Side-chain replacements in a nanobody against a Treponema DUF5071 domain-containing protein

Target sequence: MSKLQDLSWDKDRKLQEEAITYFSNAENFDFNILIKNAPKKLMANLVEIIANKKVDEQYKSIDGLLYLLQDLSWPGSEKAISLLKTFPKEILLPPLENTLKEASKENDDIWLGNLKMLIKYHSFTKDDFKNIDLIQVLEKAAW

Starting nanobody: EVQLVESGGGLVQAGGSLRLSCVASGIDFSKSVIAWYRQPPGNERDWVATILSSSTIYADSVKGRFTVSRDNAKNTLYLQMNSLEPEDTATYYCWDEFKEIWGQGTLVTVSS

Here is the predicted structure of the unmutated complex.
């Protein structure tokens, strides 16, 4: 009855749809860990499952959605951006600050650039950020 | 060298309890999806339970009777099986969903 491997893009579409339905109704899964650790062939369907959740449940997966912004060619990244654009600034801010710290620590300029696109979309300003150390990170990544 | 090794199988009477262990080497359980499967004699492997970090789901046939737990210090997963029935007779396996690795299995026999 586990459907996890049926989320793979190389499975029959009927199997994928059955697994999406199963996990969309499942409780107590940490989709952040799944997205960060699963093979790429599962990522698009994992994001689709998150999109099927109630909005307050979607908020629990923001870390995983932000992780996908590392490479916009990754499966599911386009849908992840679309979901992130719908979230309120106050919901996004804490996980966004944590992700900026992580991307800066790794010197991941592509990730930082993609996060800045989201920052511009939501009209964040430097005054919105609570962590003063992140102001220097944001200045290095051209606004 | 990634390995999963199950243990704790044996003979138990119906209504009894048994605890299985799955010991991992070369796997960080906190970053993977681990499942328990079982193979009844002469049948295909059936899914039993899946654990991801602190989240666990169970097959309907074992809900309320089986519990998965974890000991991070020992890198070990446990399957506590209560109220055992003869239909639970099977070889029980650990499976790492992401690495696609099976353990060797441990046999559980439930006598009527």
């Amino acid at each position: 009855m586990s459907k996890l491997q049926d989320l793979s893009w190389d499975k029959d579409r009927k199997l994928q749809e059955e697994a999406i339905t199963y996990f969309s109704n499942a409780e107590n899964f940490d989709f952040n860990i799944l997205i960060k650790n699963a093979p790429k062939k599962l990522m698009a369907n994992l994001v689709e499952i998150i999109a099927n959740k109630k909005v307050d449940e979607q908020y629990k997966s923001i870390d995983g959605l932000l992780y996908l912004l590392q490479d916009l060619s990754w499966p599911g990244s386009e849908k992840a951006i679309s979901l992130l654009k719908t979230f309120p600034k106050e919901i996004l801010l804490p996980p966004l600050e944590n992700t900026l710290k992580e991307a800066s620590k790794e010197n991941d300029d592509i990730w930082l650039g993609n996060l800045k696109m989201l920052i511009k979309y939501h009209s964040f300003t430097k005054d919105d950020f609570k962590n003063i150390d992140l102001i220097q990170v944001l200045e290095k990544a051209a606004w | 060298e990634v390995q999963l090794v199950e243990s704790g199988g044996g003979l138990v009477q119906a209504g009894g309890s048994l605890r299985l262990s799955c010991v991992a080497s070369g796997i960080d359980f906190s970053k993977s999806v681990i499942a328990w499967y079982r193979q009844p004699p002469g049948n295909e492997r059936d899914w039993v339970a899946t654990i991801l970090s602190s989240s666990t789901i169970y097959a309907d046939s074992v809900k309320g009777r089986f519990t998965v737990s974890r000991d991070n210090a020992k890198n070990t997963l446990y399957l506590q099986m209560n109220s055992l029935e003869p239909e639970d007779t099977a070889t029980y396996y650990c499976w790492d969903e992401f690495k696609e690795i099976w353990g060797q299995g441990t046999l559980v026999t439930v006598s009527s």

The site combines helical target residues (K3, L4, Q5, Y22, F23, I33, L34, N37, K41, L42) with loop residues (M1, S2, A26 to D30, A38, P39). Numbering is sequential along each chain, without an antibody scheme. All structures and effects come from computer modelling, and none is measured. Every replacement is made in the nanobody and judged against the current lead, initially the starting sequence.

1. What does E100A in CDR3 do? Prediction: the design is less likely to bind. E100 lies at the edge of contact with target Q5 and K41, and with alanine the model finds no reliable pose. Losing a negative charge near the lysine may be the cost.

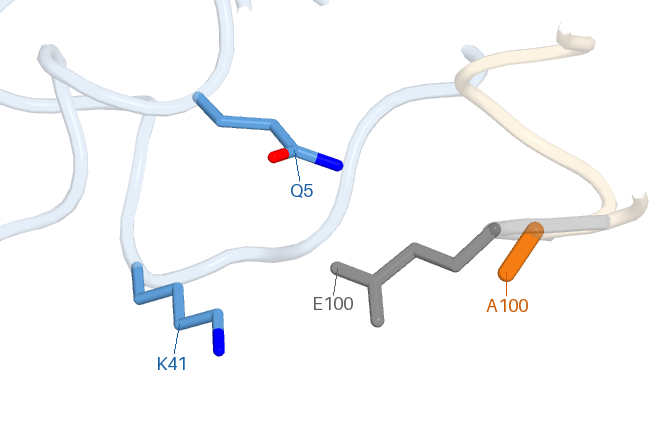
E100A near target Q5 and K41, with the old side chain gray, the new one orange and target residues blue. Each close-up shows one of several predicted models, with close polar atoms joined by dashes; only those that persist from model to model count as bonds in the text.

2. How do S30G in CDR1 and F98W in CDR3 fare together? Prediction: the effect is negative. Nanobody S30 only grazes target I33, whereas F98 rests against target L34, N37, A38 and P39. The variant's placement is uncertain, and this pair alone cannot show which replacement is responsible.

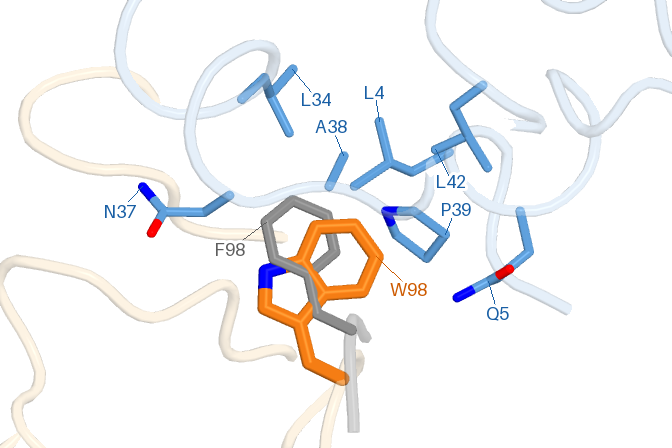
F98W with target L4, L34, N37, A38 and P39.

3. Does I57L in CDR2 matter? Prediction: the effect is neutral. Leucine keeps isoleucine's packing against target Y22 and F29 and adds F23, while nanobody L52 reaches F29. This aromatic patch seems to accept either hydrophobic shape.

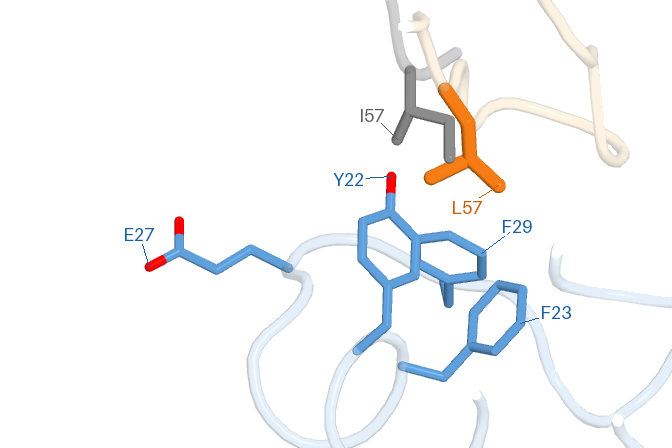
I57L beside target Y22, F23 and F29.

4. What follows from F98T in CDR3? Prediction: binding is less likely, and no dependable pose emerges. Small, polar threonine probably cannot cover the surface from target L34 to P39 as the phenyl ring does.

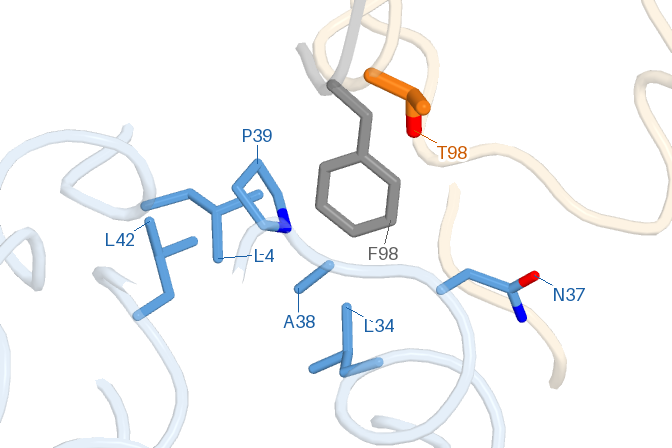
F98T laid onto the lead's pose, near target L34, N37, A38 and P39.

5. How does F98W fare alone? Prediction: the effect is negative, again without a trustworthy pose. The larger indole may fit poorly between target L34 and P39. It could account for design 2, leaving the effect of S30G unknown.

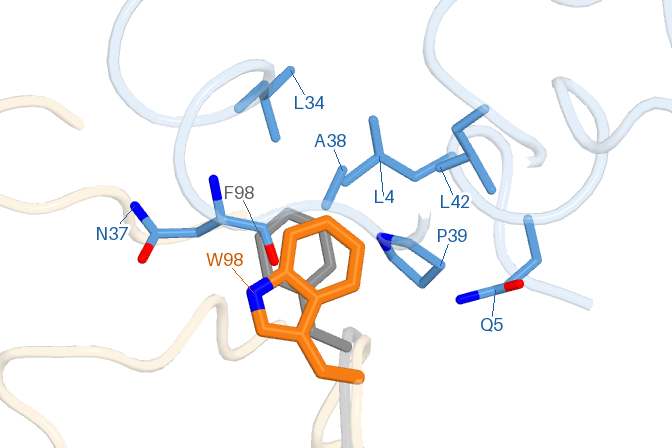
F98W among target L4, L34, N37, A38 and P39.

6. What about K31N in CDR1? Prediction: binding is about as likely as before. A glancing contact with target N37 becomes a backbone hydrogen bond, but nanobody V33 leaves target L4 and nanobody W47 leaves target M1. The gain and losses may cancel.

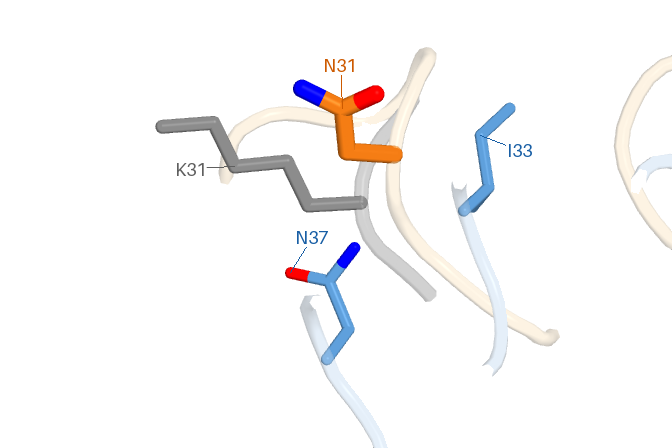
K31N beside target I33 and N37.

7. What does S53P do in CDR2? Prediction: little changes. Proline's nonpolar ring packs against target I33, which serine only brushes. Meanwhile, nanobody L52 trades I33 for target F29, and nanobody S55 loses its hydrogen bond to the target N28 backbone, perhaps offsetting the new packing.

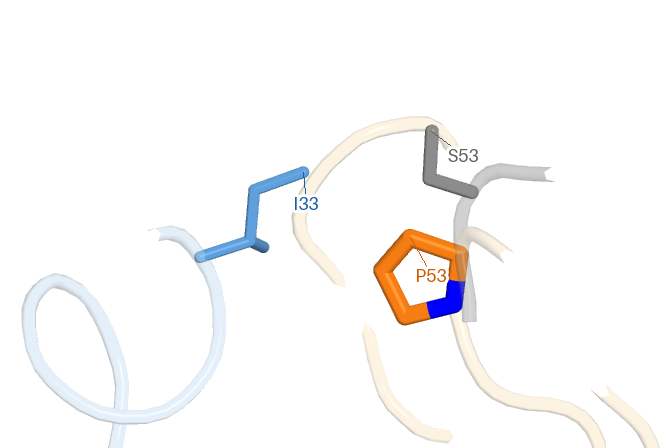
S53P next to target I33.

8. How does T50R in CDR2 compare? Prediction: the design is less likely to bind, and the model cannot place it with confidence. Threonine sits just within reach of target S2. A long, positive arginine may crowd this spot or be repelled by neighbouring target K3.

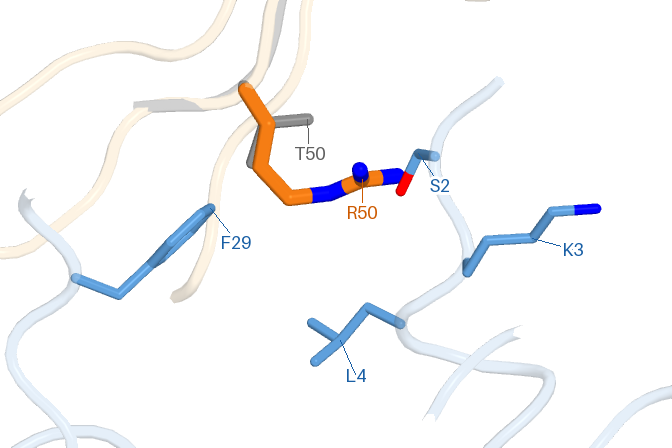
T50R laid onto the lead's pose, near target S2, K3, L4 and F29.

9. What is the effect of E97R in CDR3? Prediction: it is negative. Glutamate hydrogen-bonds to target S2, packs against L4 and makes a backbone hydrogen bond with Q5. Arginine, which yields no settled pose, is longer and donates hydrogen bonds where glutamate accepts them, plausibly disrupting this arrangement.

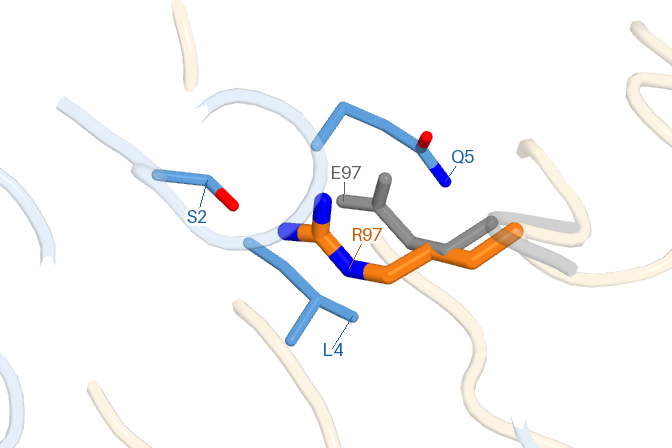
E97R laid onto the lead's pose, near target S2, L4 and Q5.

10. Does S55T in CDR2 change the outlook? Prediction: not appreciably. Threonine retains a hydroxyl and the hydrogen bond to the target N28 backbone, but gives up target F29. Nanobody L52 shifts from target I33 to F29, possibly compensating, and nanobody I57 loses target Y22.

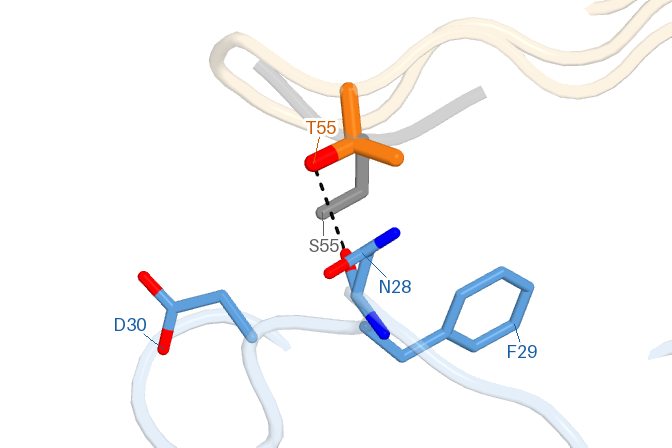
S55T beside target N28, F29 and D30.

11. What happens with V33A in CDR1? Prediction: the design is more likely to bind, and it becomes the current lead. Valine packs against target L4, while alanine hardly reaches it, and nanobody L52 loses target I33. These contacts do not explain the gain, though a smaller side chain may let the surfaces settle together.

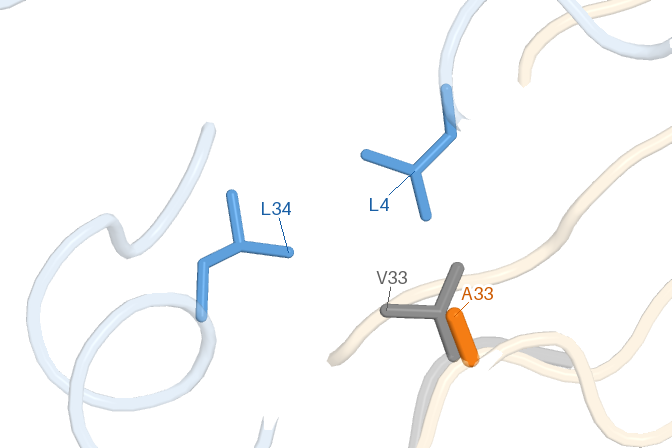
V33A near target L4 and L34.

12. With A33 carried forward, what does S54M in CDR2 do? Prediction: the effect is neutral. Serine only skims target N28, and methionine finds no lasting contact, so its extra hydrophobic surface apparently goes unused here.

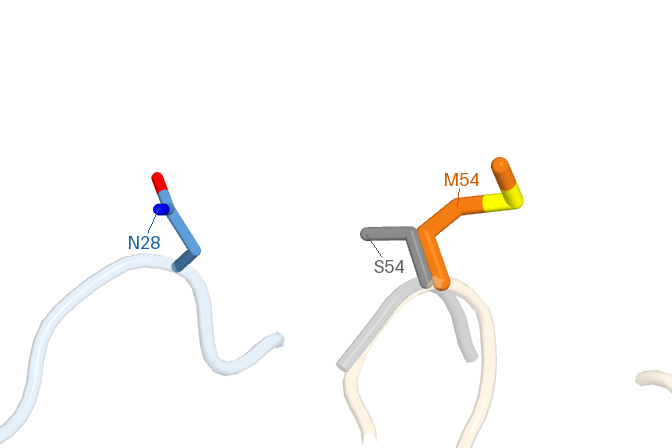
S54M near target N28.

13. How does K31S in CDR1 fare? Prediction: the likelihood of binding holds steady. Both side chains only brush target I33 and N37, suggesting that lysine's charge is dispensable. Nanobody L52 gains target F29 and nanobody S54 hydrogen-bonds to the target N28 backbone, without evident benefit.

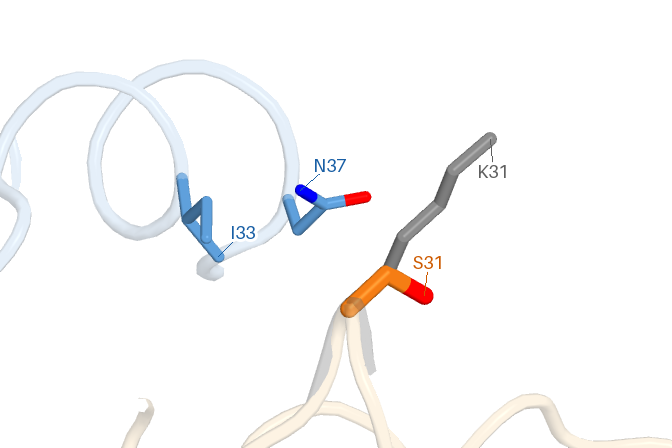
K31S near target I33 and N37.

14. What comes of S55I in CDR2? Prediction: there is no clear change. Isoleucine forfeits serine's hydrogen bond to the target N28 backbone but packs against N28 as well as F29. Nanobody L52 gains target L4, while nanobody I57 loses F29. Nonpolar contact may stand in for the missing bond.

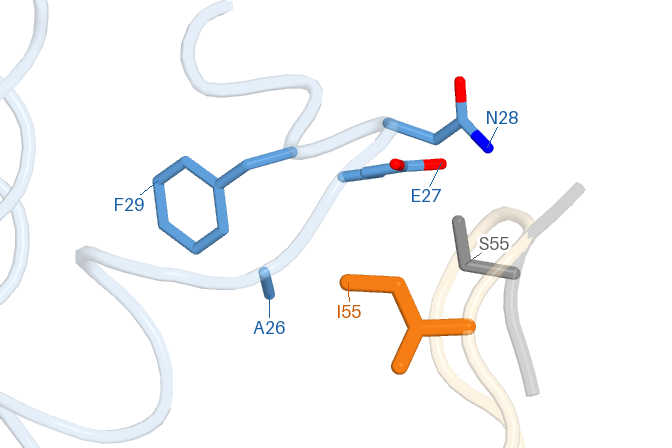
S55I along target A26, E27, N28 and F29.

15. What does L52V in CDR2 bring? Prediction: the effect is positive, making this the current lead. Leucine packs against target L34, and valine against both L34 and F29. The shorter, branched side chain may fit this hydrophobic patch more neatly. Reaching F29 is unlikely to be the whole reason, since leucine does so in several neutral designs.

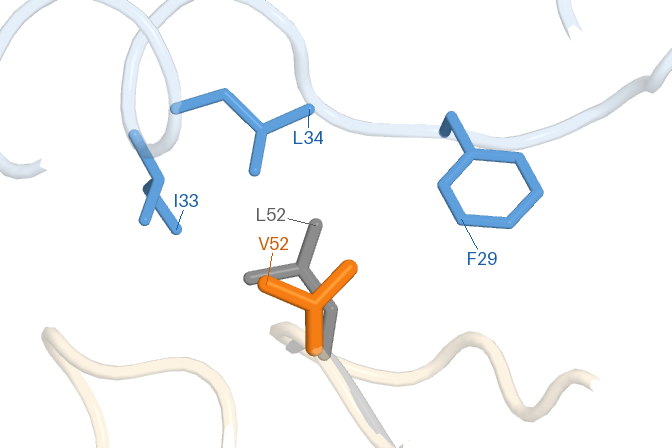
L52V among target F29, I33 and L34.

16. With A33 and V52 in place, how does F98W fare? Prediction: binding is less likely. Tryptophan keeps phenylalanine's contacts and adds target L4 and L42. Nanobody S53 gains target I33, and nanobody S55 bonds to the target D30 backbone. However, the salt bridge that the lead forms between nanobody E100 and target K41 is lost. The bulkier ring may displace CDR3, at a cost exceeding the added packing.

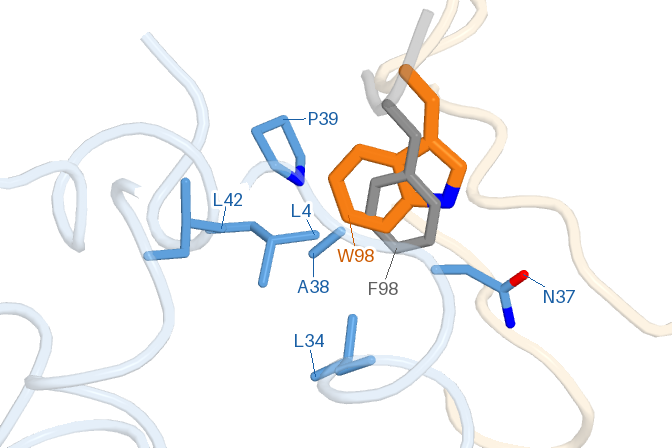
F98W with target L4, L34, N37, A38, P39 and L42.

17. What do S54M and S55H do together in CDR2? Prediction: the design is more likely to bind and takes over as the current lead. Where S54 has no stable contact, M54 packs against target N28 and bonds with it backbone to backbone. S55 contacts the target N28 backbone and F29. H55 hydrogen-bonds to target Y22 and the E27 backbone, pairs its own backbone with that of N28, and packs against Y22, A26 and F29. Nearby, nanobody K31, V52 and S53 gain target I33, L4 and F29 respectively, while V52 and I57 release F29. Histidine's polar, aromatic ring plausibly suits this mix of rings and exposed backbone. Although S54M is neutral on an earlier lead, S55H is never tested alone, so the credit belongs to the pair.

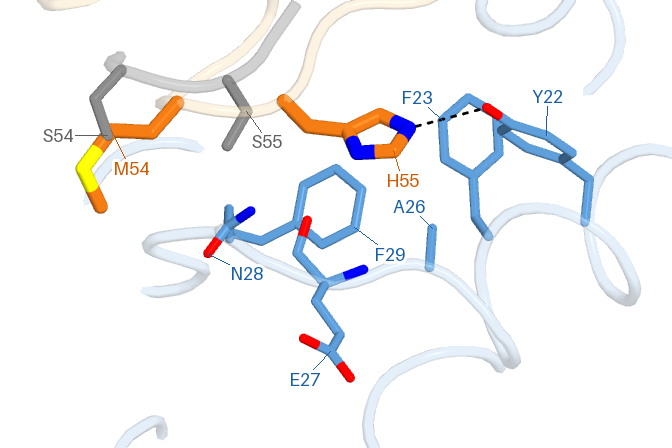
S54M and S55H with target Y22, F23, A26, E27, N28 and F29.

18. What is the effect of F98L in CDR3? Prediction: it is negative. Leucine keeps target L34, N37, A38 and P39 but misses L42, which phenylalanine reaches in the current lead. Nanobody V52 swaps target L4 for F29, and nanobody H55 loses target A26 and its backbone pairing with N28. Leucine may underfill the space, letting the interface shift.

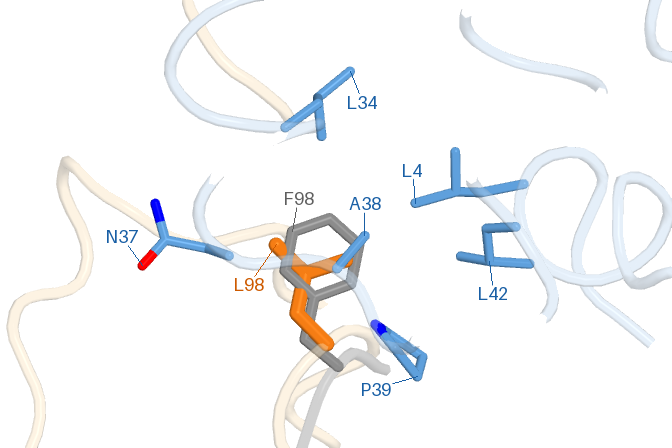
F98L with target L4, L34, N37, A38, P39 and L42.

The best design overall is design 17, carrying V33A, L52V, S54M and S55H. By the model it is far more likely to bind than the starting nanobody, and its interface is predicted with confidence.

Final nanobody: EVQLVESGGGLVQAGGSLRLSCVASGIDFSKSAIAWYRQPPGNERDWVATIVSMHTIYADSVKGRFTVSRDNAKNTLYLQMNSLEPEDTATYYCWDEFKEIWGQGTLVTVSS

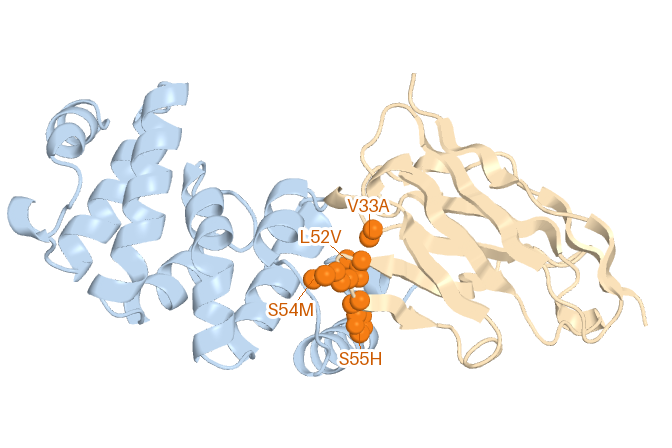
The final complex, with the target pale blue, the nanobody pale orange and side chains that differ from the start as orange spheres.

For this target, the predictions favor keeping three CDR3 residues: F98 against target L34, N37, A38, P39 and L42, E97 hydrogen-bonded to target S2 and Q5, and E100 paired with target K41. They favor compact nonpolar side chains, A33 and V52, near target L4 and L34, and M54 together with H55 along the target's A26 to F29 loop and Y22. Nanobody position 57 takes isoleucine or leucine against target Y22 and F23, and positions 31 and 53 tolerate the replacements tried. Framework Y37 and W47 contact the target's N-terminus but remain untested. The predictions argue against tryptophan, leucine or threonine at nanobody position 98, arginine at 50 or 97, and alanine at 100.